# Fitting a minibinder to L-carnitine dehydrogenase

This site on L-carnitine dehydrogenase from Gammaproteobacteria poses a mixed chemical problem. An exposed strand offers backbone hydrogen bonds, while the helices and loops around it present nonpolar, acidic and basic side chains. A binder has to compensate for the water it displaces from the polar groups while fitting against the nonpolar ones.

Target sequence: MNLPTYQTTVHPDWVDYNGHLRDAFYLLPCSYATDALMDVLGLGEQGRAATGHTLYTLEAHLNYLAEAKLGQVLEVRTQLLAHDRKRLHILHGLYRRDDDTLLAASEQMLINIDTASGRSAPFHPDVEARIAELAAEQAGLEPLPYHGRTIGLPVR

Starting minibinder, 82 residues: MKRIAYIQFLPEGSDEALMVIIPDEYVDEFYNALKEEFGVKSLEDVGKYFQNSKNFEEQKKVLEEILKDFPGAKLEVRPYRR

Predicted starting complex, target first:
């Protein structure tokens, strides 16, 4: 299975008057990276129609590490931290492509939804098989150190 | 592990995106081909070219022609929500 990355250029609509990427728009490339992940897991447009399932984001935690500017090329790399029968625990690393600087990390919980009922459901067997394959390929891979954090003042 | 890159280009004034889906091993060569085509030296300037162009179909044709040199790559037109 091919692990997806997502790349795009910082858009004029995503920046403030100084040309700096706004905090809300660090998450948008991560959202598009999830769409790319869905494609390879069998939850692209055709797969969603066939299964009647989609993924919803339940929660996200972002760590902002560096600024990005208008026109810079961004790359999102996605790690699968854990999964169960209906959820994916993922970590996005958002990088500036030119110098490989980590700009932000987005830790998310995603849940599988049956679109007809609007309720959560176990992954379709074909999708679950691809998730298991991805999990096996990432076994032993060191995650970015920006997961499992809580917001609080640093402890010295 | 094999990787596949989803490279999104957002032409100015379009409600559609051009999505290049290309094996990761070709990404650097693909960007170099774009730099050469547009006569620019940086990835930032490649991105700015697409953001400043007003001709979606012309940009699509440029990408299609360049992608002929990259086995396994494809171009898709996808909805873009602003």
């Amino acid at each position: 299975m091919n692990l997806p990355t997502y790349q795009t250029t910082v858009h004029p609509d995503w920046v403030d008057y100084n040309g700096h990427l706004r905090d809300a728009f660090y998450l948008l490339p991560c959202s598009y990276a999830t769409d790319a992940l869905m494609d390879v897991l069998g939850l692209g447009e055709q797969g969603r129609a066939a299964t009647g399932h989609t993924l919803y984001t339940l929660e996200a935690h972002l760590n902002y590490l560096a600024e990005a500017k208008l026109g810079q090329v961004l790359e999102v790399r996605t790690q699968l931290l854990a999964h169960d029968r209906k959820r994916l625990h993922i970590l996005h690393g958002l990088y500036r492509r030119d110098d490989d600087t980590l700009l932000a990390a987005s830790e998310q919980m995603l849940i599988n939804i049956d679109t007809a009922s609007g309720r959560s459901a176990p992954f379709h067997p074909d999708v679950e098989a691809r998730i298991a394959e991805l999990a096996a390929e990432q076994a032993g891979l060191e995650p970015l150190p920006y997961h499992g954090r809580t917001i609080g003042l640093p402890v010295r | 592990m094999k990787r596949i890159a989803y490279i999104q280009f957002l032409p100015e004034g379009s409600d559609e995106a051009l999505m290049v889906i290309i094996p990761d091993e070709y990404v650097d060569e693909f960007y170099n081909a774009l730099k050469e085509e547009f006569g620019v030296k940086s990835l930032e300037d490649v991105g700015k070219y697409f953001q400043n162009s007003k001709n979606f179909e012309e940009q699509k044709k440029v990408l299609e022609e360049i992608l002929k040199d990259f086995p396994g790559a494809k171009l898709e037109v996808r909805p873009y929500r602003r």

All structures and outcomes here are computed predictions, and none is confirmed by experiment. Each round tests replacements in the binder against the working design, the best one so far.

## Round 1: D24E/D45E

Q: Is the binder predicted to bind the target better with D24E/D45E?

A: Yes, better. Binder Asp24, in the first helix, only grazes target Thr5. The longer glutamate hydrogen-bonds to it and forms a salt bridge with target Arg97, despite approaching the target's negative Glu75. Binder position 45 makes no lasting contact either way, so extra reach at 24 is the likelier explanation, though neither change is tested alone. Both enter the working design.

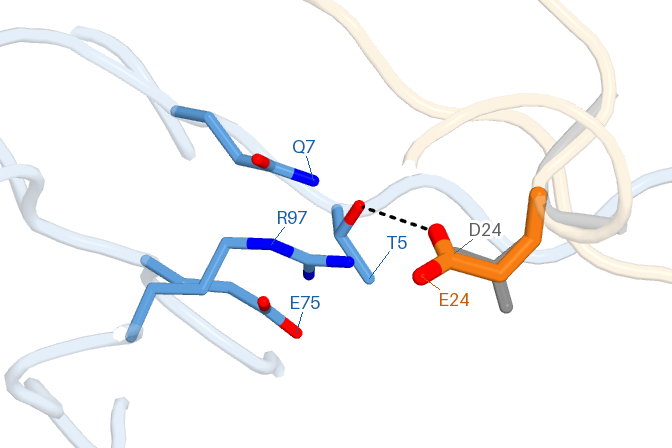
D24E beside target Thr5, Glu75 and Arg97, with the old side chain gray, the new one orange and target residues blue. Throughout, dashed lines are the polar contacts of just the one model drawn; the text follows the consensus of the predictions, so the two can differ.

## Round 2: D28Q/Y80W

Q: Is predicted binding preserved, improved, or reduced following D28Q/Y80W?

A: Preserved. Binder position 28 trades its salt bridge with target Arg97 for a hydrogen bond. Binder Tyr80 brushes target Trp14 and Tyr32, whereas tryptophan makes a backbone hydrogen bond to the latter. The effects may be small or may cancel, and the working design stays.

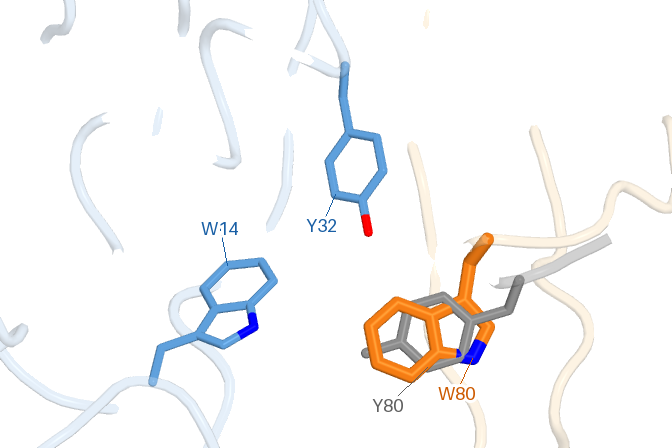
Y80W with target Trp14 and Tyr32.

## Round 3: Q51N

Q: What happens to predicted affinity when Q51N is introduced?

A: It holds steady. Binder Gln51, in the second helix, rests against target His11 and Pro12, while the shorter asparagine reaches only the proline. The histidine contact seems to add little. With nothing gained, glutamine stays.

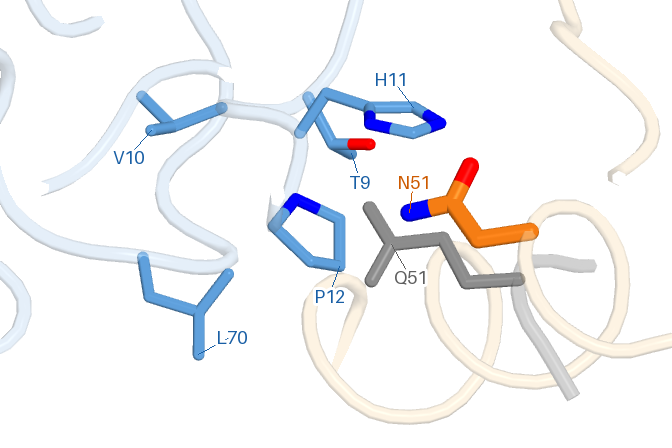
Q51N near target Val10, His11 and Pro12.

## Round 4: Q8M

Q: Does Q8M give better modelled binding?

A: No, worse. Binder Gln8, in the first strand, hydrogen-bonds to target Tyr6. Methionine keeps the backbone bonds and lies against target Tyr6, Thr8 and Tyr32, but gives up that polar link. Binder Ile4 also loses target Pro4. Added nonpolar contact apparently cannot replace the amide's hydrogen bonding.

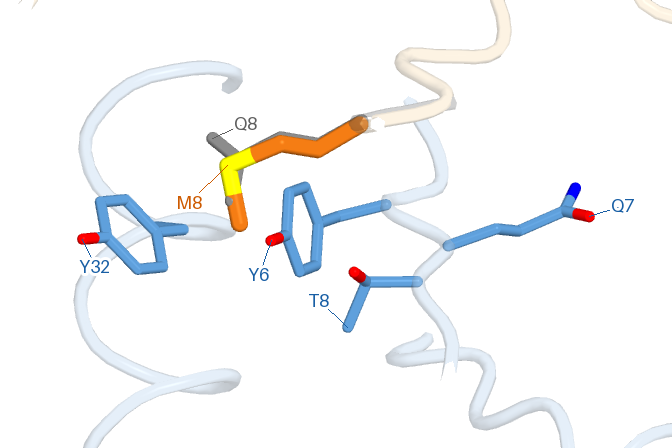
Q8M with target Tyr6, Gln7, Thr8 and Tyr32.

## Round 5: K2S/E24N

Q: Is computed binding preserved, improved, or reduced following K2S/E24N?

A: Reduced. Serine at binder loop position 2 loses the backbone pairing with target Leu3. Asparagine at binder position 24, shorter than glutamate and neutral, loses the hydrogen bond to target Thr5 and the salt bridge to target Arg97. Either replacement could be responsible.

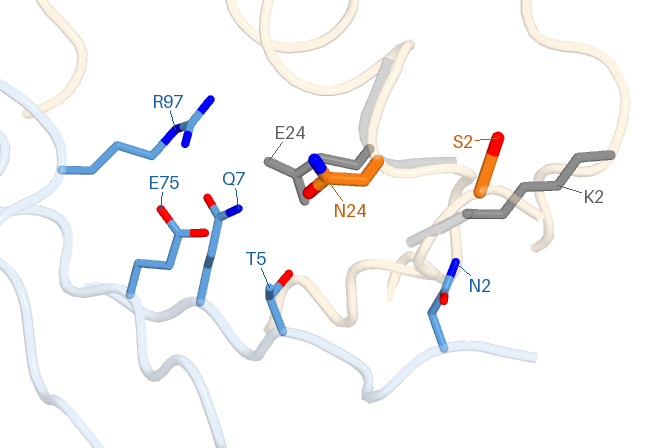
E24N and K2S with target Asn2, Thr5, Glu75 and Arg97.

## Round 6: Y6G

Q: What happens to expected affinity with Y6G?

A: It falls sharply. Binder Tyr6, in the first strand, lays its ring against target Pro4, Tyr6, Ala36, Asp39 and Val40, and hydrogen-bonds to that aspartate. Glycine retains only backbone pairing with target Gln7, and binder Arg78 loses its salt bridge to target Asp39. Removing the ring probably both uncovers this patch and loosens the strand.

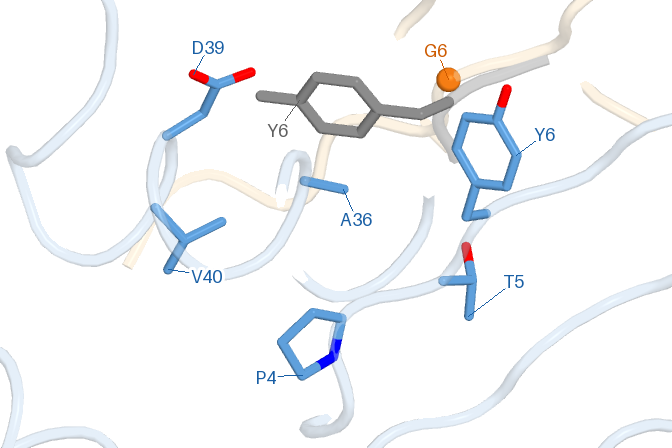
Y6G facing target Pro4, Tyr6, Ala36, Asp39 and Val40.

## Round 7: Y6R/E44N

Q: Is the binder expected to bind better with Y6R/E44N?

A: No, worse. Binder Arg6 forms a salt bridge with target Asp39 and touches target Ala36, but most of the ring's packing disappears, as does backbone pairing with target Thr5. Binder position 44 shifts from target Gly71 to Gln72. A matching charge seems a poor substitute for the ring, although E44N may share the blame.

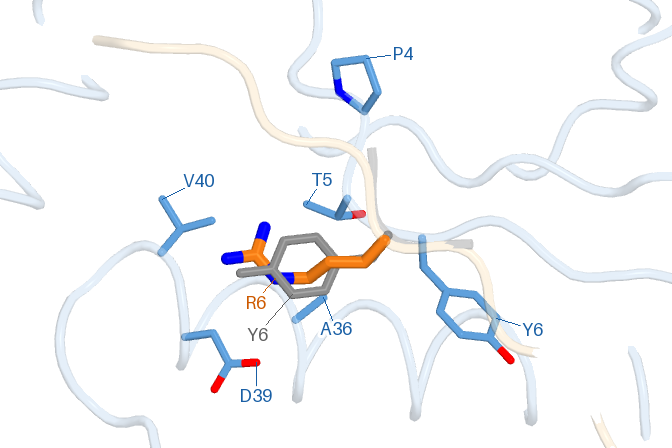
Y6R with target Thr5, Ala36 and Asp39.

## Round 8: Y6N

Q: Does Y6N preserve, improve, or reduce predicted binding?

A: It greatly reduces it. Binder Asn6 keeps the backbone pairing with target Thr5 and Gln7 and still touches target Tyr6, but misses the target's Pro4, Ala36, Asp39 and Val40. Since the pairing survives, the loss points to the tyrosine side chain itself.

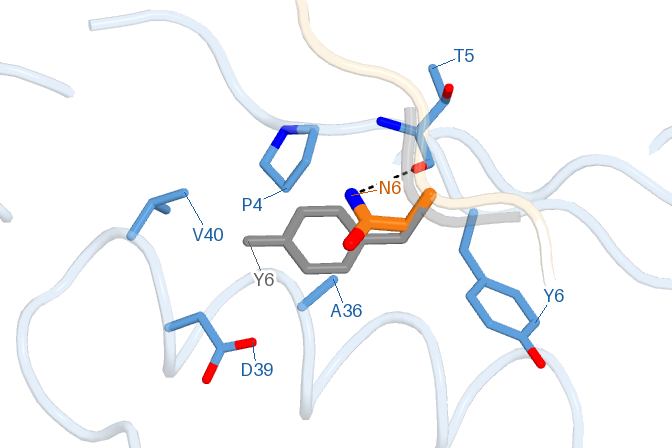
Y6N among target Pro4, Thr5, Tyr6 and Asp39.

## Round 9: L43E

Q: What happens to computed affinity when L43E is introduced?

A: It rises. Binder Leu43, in the second helix, touches target Val73. Glutamate instead lies along target Arg97 and forms a salt bridge with it. Amid other shifts, binder Gln8 gains contact with target Tyr32, and binder Met19 with target Tyr6. The charge pair plausibly drives the gain, and Glu43 joins the working design.

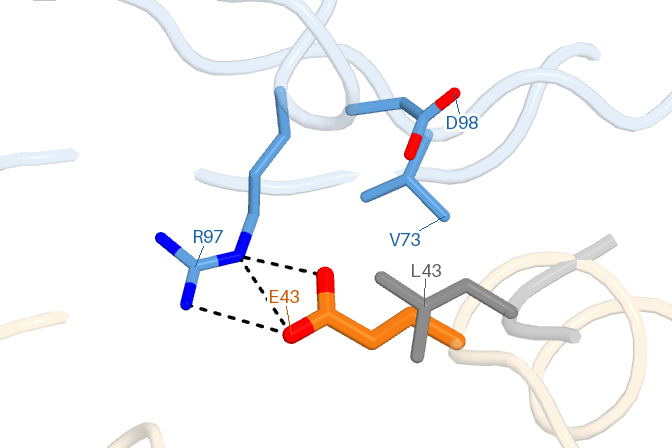
L43E with target Val73, Arg97 and Asp98.

## Round 10: Y6F/E24D

Q: Is predicted binding better with Y6F/E24D?

A: No, worse. Binder Phe6 preserves the ring packing but has no hydroxyl to offer target Asp39. Binder Asp24 loses the hydrogen bond to target Thr5 while staying near the like charge of target Glu75. Each replacement removes a hydrogen bond, so their costs cannot be separated.

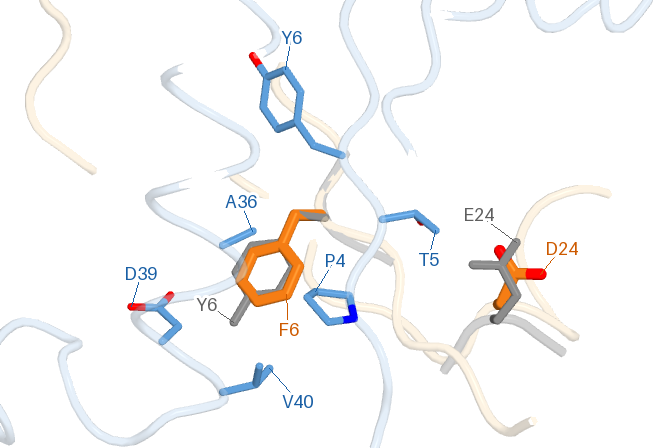
The Y6F/E24D variant around target Pro4, Tyr6, Ala36 and Asp39.

## Round 11: E44K

Q: Is modelled binding preserved, improved, or reduced following E44K?

A: Reduced. Both side chains touch target Gly71, so the local contact does not explain it. Elsewhere, binder Met19 leaves target Tyr6, binder Arg81 loses its backbone hydrogen bond to target Tyr32, and binder Glu76 nears the like-charged target Asp39. The charge reversal may shift how the binder sits.

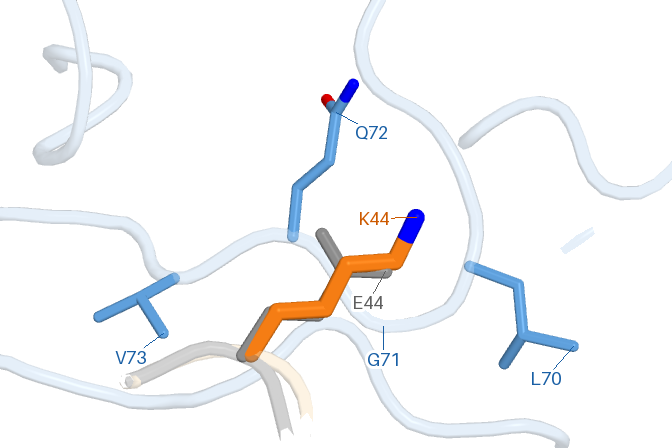
E44K beside target Leu70, Gly71, Gln72 and Val73.

## Round 12: K48L

Q: What does K48L do to predicted affinity?

A: Affinity holds steady. Lysine and leucine at this second-helix position both rest on target Gly71, suggesting that the contact needs no charge. A salt bridge from binder Arg82 to target Asp13 disappears without evident cost. The working design keeps Lys48.

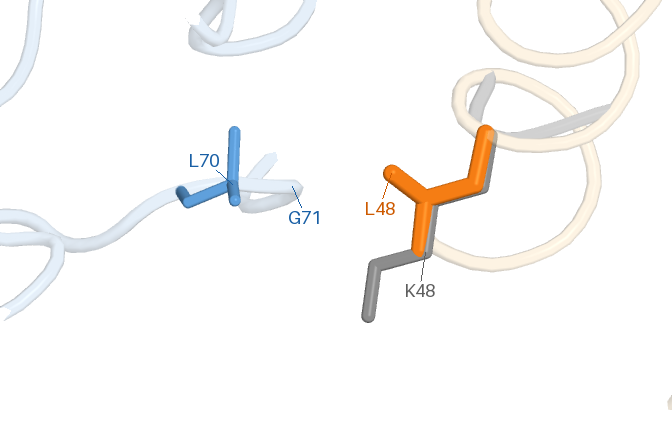
K48L with target Leu70 and Gly71.

## Round 13: E24M/R78Q

Q: Is the binder predicted to bind better with E24M/R78Q?

A: No, far worse. Binder Met24 loses the hydrogen bond to target Thr5. In the binder's third strand, Gln78 gives up arginine's salt bridge to target Asp39 and finds no stable partner. Removing two polar anchors likely explains the drop, though their shares are unknown.

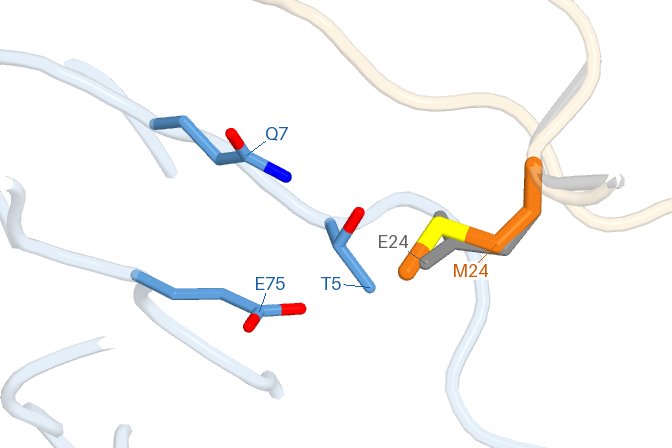
E24M near target Thr5, Gln7 and Glu75.

## Round 14: V27L/Y31M

Q: Is expected binding preserved, improved, or reduced following V27L/Y31M?

A: Preserved. In the binder's first helix, Leu27 settles against target Gln7 and Arg97, which valine only skims, while Met31 loses tyrosine's hydrogen bond to that glutamine. Better packing may offset the lost bond. Neither replacement is carried forward.

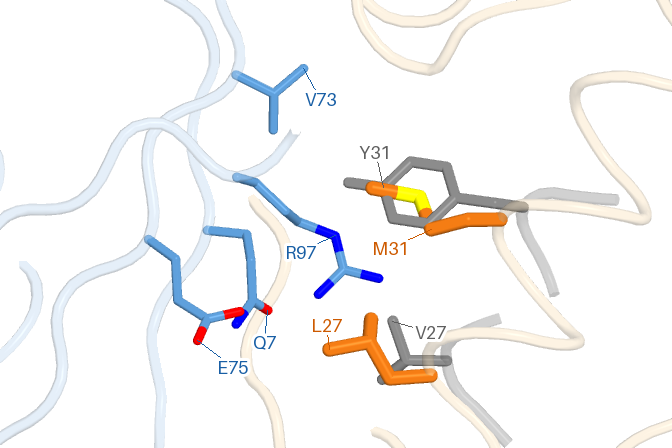
V27L and Y31M with target Gln7, Val73, Glu75 and Arg97.

## Round 15: V27W/Y80R

Q: What happens to modelled affinity when V27W/Y80R is introduced?

A: It falls. Binder Trp27 contacts target Gln7 and Arg97, but binder Asp28 loses its salt bridge to that arginine, perhaps through crowding. Binder position 80 exchanges a hydrogen bond to target Trp14 for contact with target His11 and a salt bridge to target Asp13. The new contacts apparently do not repay the losses, and either replacement may be at fault.

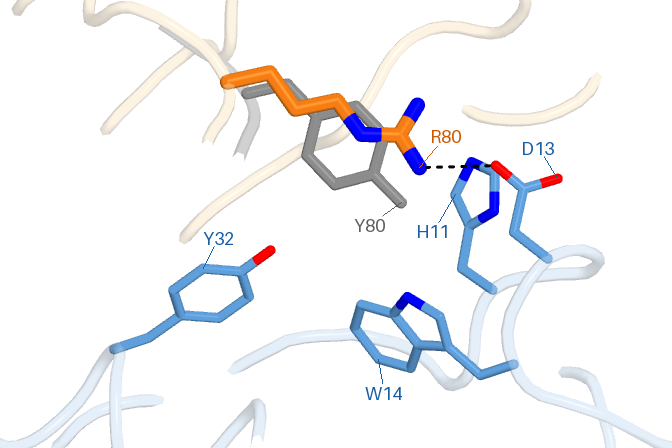
Y80R among target His11, Asp13, Trp14 and Tyr32.

## Round 16: L10F/E44I

Q: Does L10F/E44I give better computed binding?

A: No, worse. Binder loop residue Phe10 keeps leucine's contacts with target His11 and Trp14 and adds target Tyr32, while binder Ile44 adds target Gln72. However, binder Gln8 loses its hydrogen bond to target Thr8 and its contact with target Tyr32. The larger ring may displace this glutamine, or losing the acid at 44 may matter, as round 11 suggests.

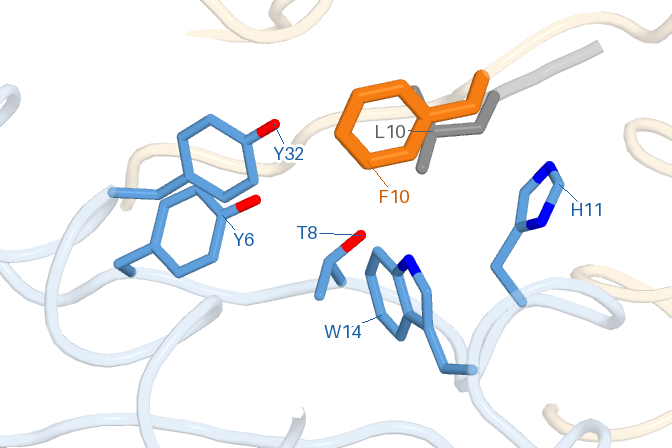
L10F with target Thr8, His11, Trp14 and Tyr32.

## Round 17: R3A

Q: Does R3A preserve, improve, or reduce predicted binding?

A: It reduces it. Binder Arg3, just before the first strand, lies against target Asn2, which alanine scarcely reaches. Binder Arg81 also loses its backbone hydrogen bond to target Tyr32. A methyl group may be too small to support the target's N-terminal segment.

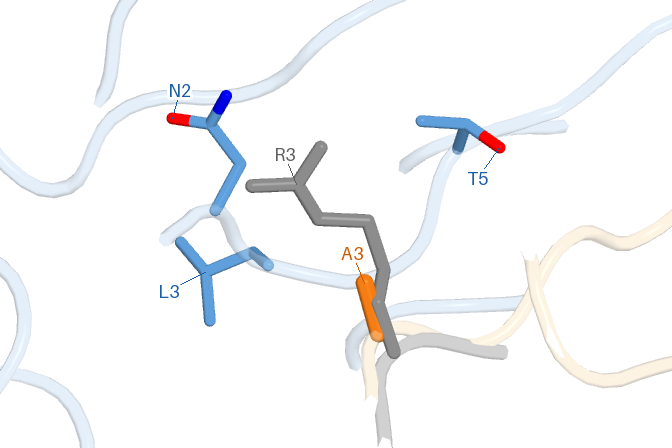
R3A beside target Asn2, Leu3 and Thr5.

## Round 18: R3K/E43R

Q: What happens to expected affinity with R3K/E43R?

A: It falls steeply. Binder Lys3 keeps the contact with target Asn2, whereas binder Arg43 puts a positive charge beside target Arg97 in place of a salt bridge. Binder Tyr31 also loses its hydrogen bond to target Gln7. Repulsion is the likelier cause and fits round 9, although E43R is not tested alone.

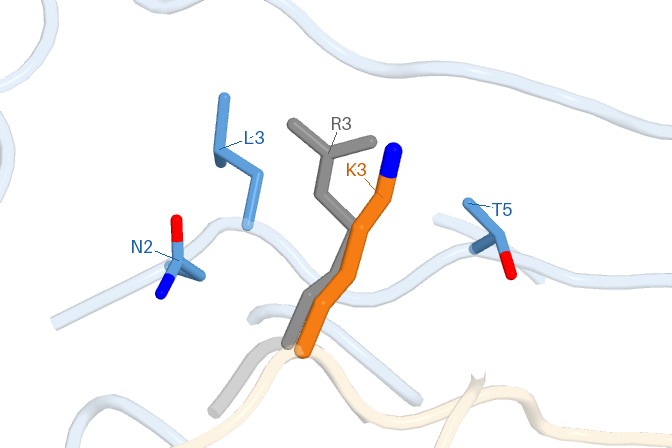
R3K with target Asn2, Leu3 and Thr5.

## Round 19: R3F

Q: Is the binder predicted to bind better with R3F?

A: No, about the same. Binder Phe3 rests on target Leu3 instead of Asn2, and binder Lys2 gains backbone pairing with that leucine. Taken with the alanine result, this suggests that size matters more than charge here. The working design keeps Arg3.

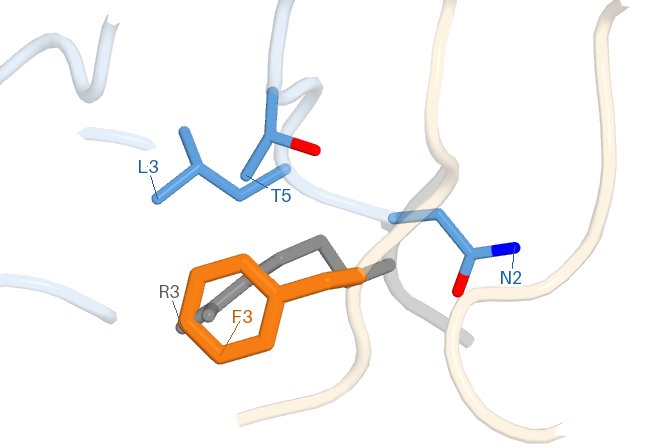
R3F near target Asn2, Leu3 and Thr5.

## What this target wants from a binder

The best design is the one from round 9. It carries D24E/L43E/D45E and is predicted to bind far better than the start, with a confidently modelled interface.

Final sequence: MKRIAYIQFLPEGSDEALMVIIPEEYVDEFYNALKEEFGVKSEEEVGKYFQNSKNFEEQKKVLEEILKDFPGAKLEVRPYRR

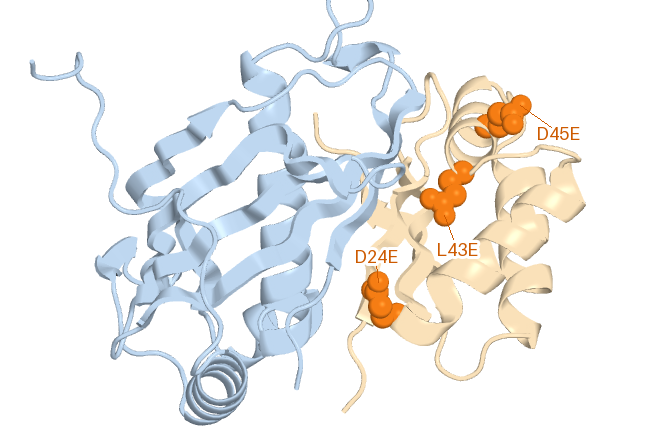
The final complex, with the target pale blue, the binder pale orange and the D24E/L43E/D45E side chains as orange spheres.

The predictions favor a binder strand paired with the backbone of target Thr5 and Gln7. On it, binder position 6 prefers tyrosine, whose ring covers the patch around target Pro4, Tyr6 and Ala36 while its hydroxyl meets target Asp39. Binder position 8 does better with a hydrogen-bonding glutamine than with methionine.

Around that strand, the predictions favor binder Glu43 opposite target Arg97 and a sizeable side chain at binder position 3. Paired replacements give less direct support for binder Glu24 reaching target Thr5 and binder Arg78 pairing with target Asp39. Binder positions 48 and 51 tolerate the changes tried.

In the binder, the predictions argue against small residues at 3 or 6, lysine at 44 and probably a positive charge at 43. Bulkier rings at 10 and 27 also call for caution, since the variants carrying them gain packing but lose neighboring polar bonds and are predicted to bind less well.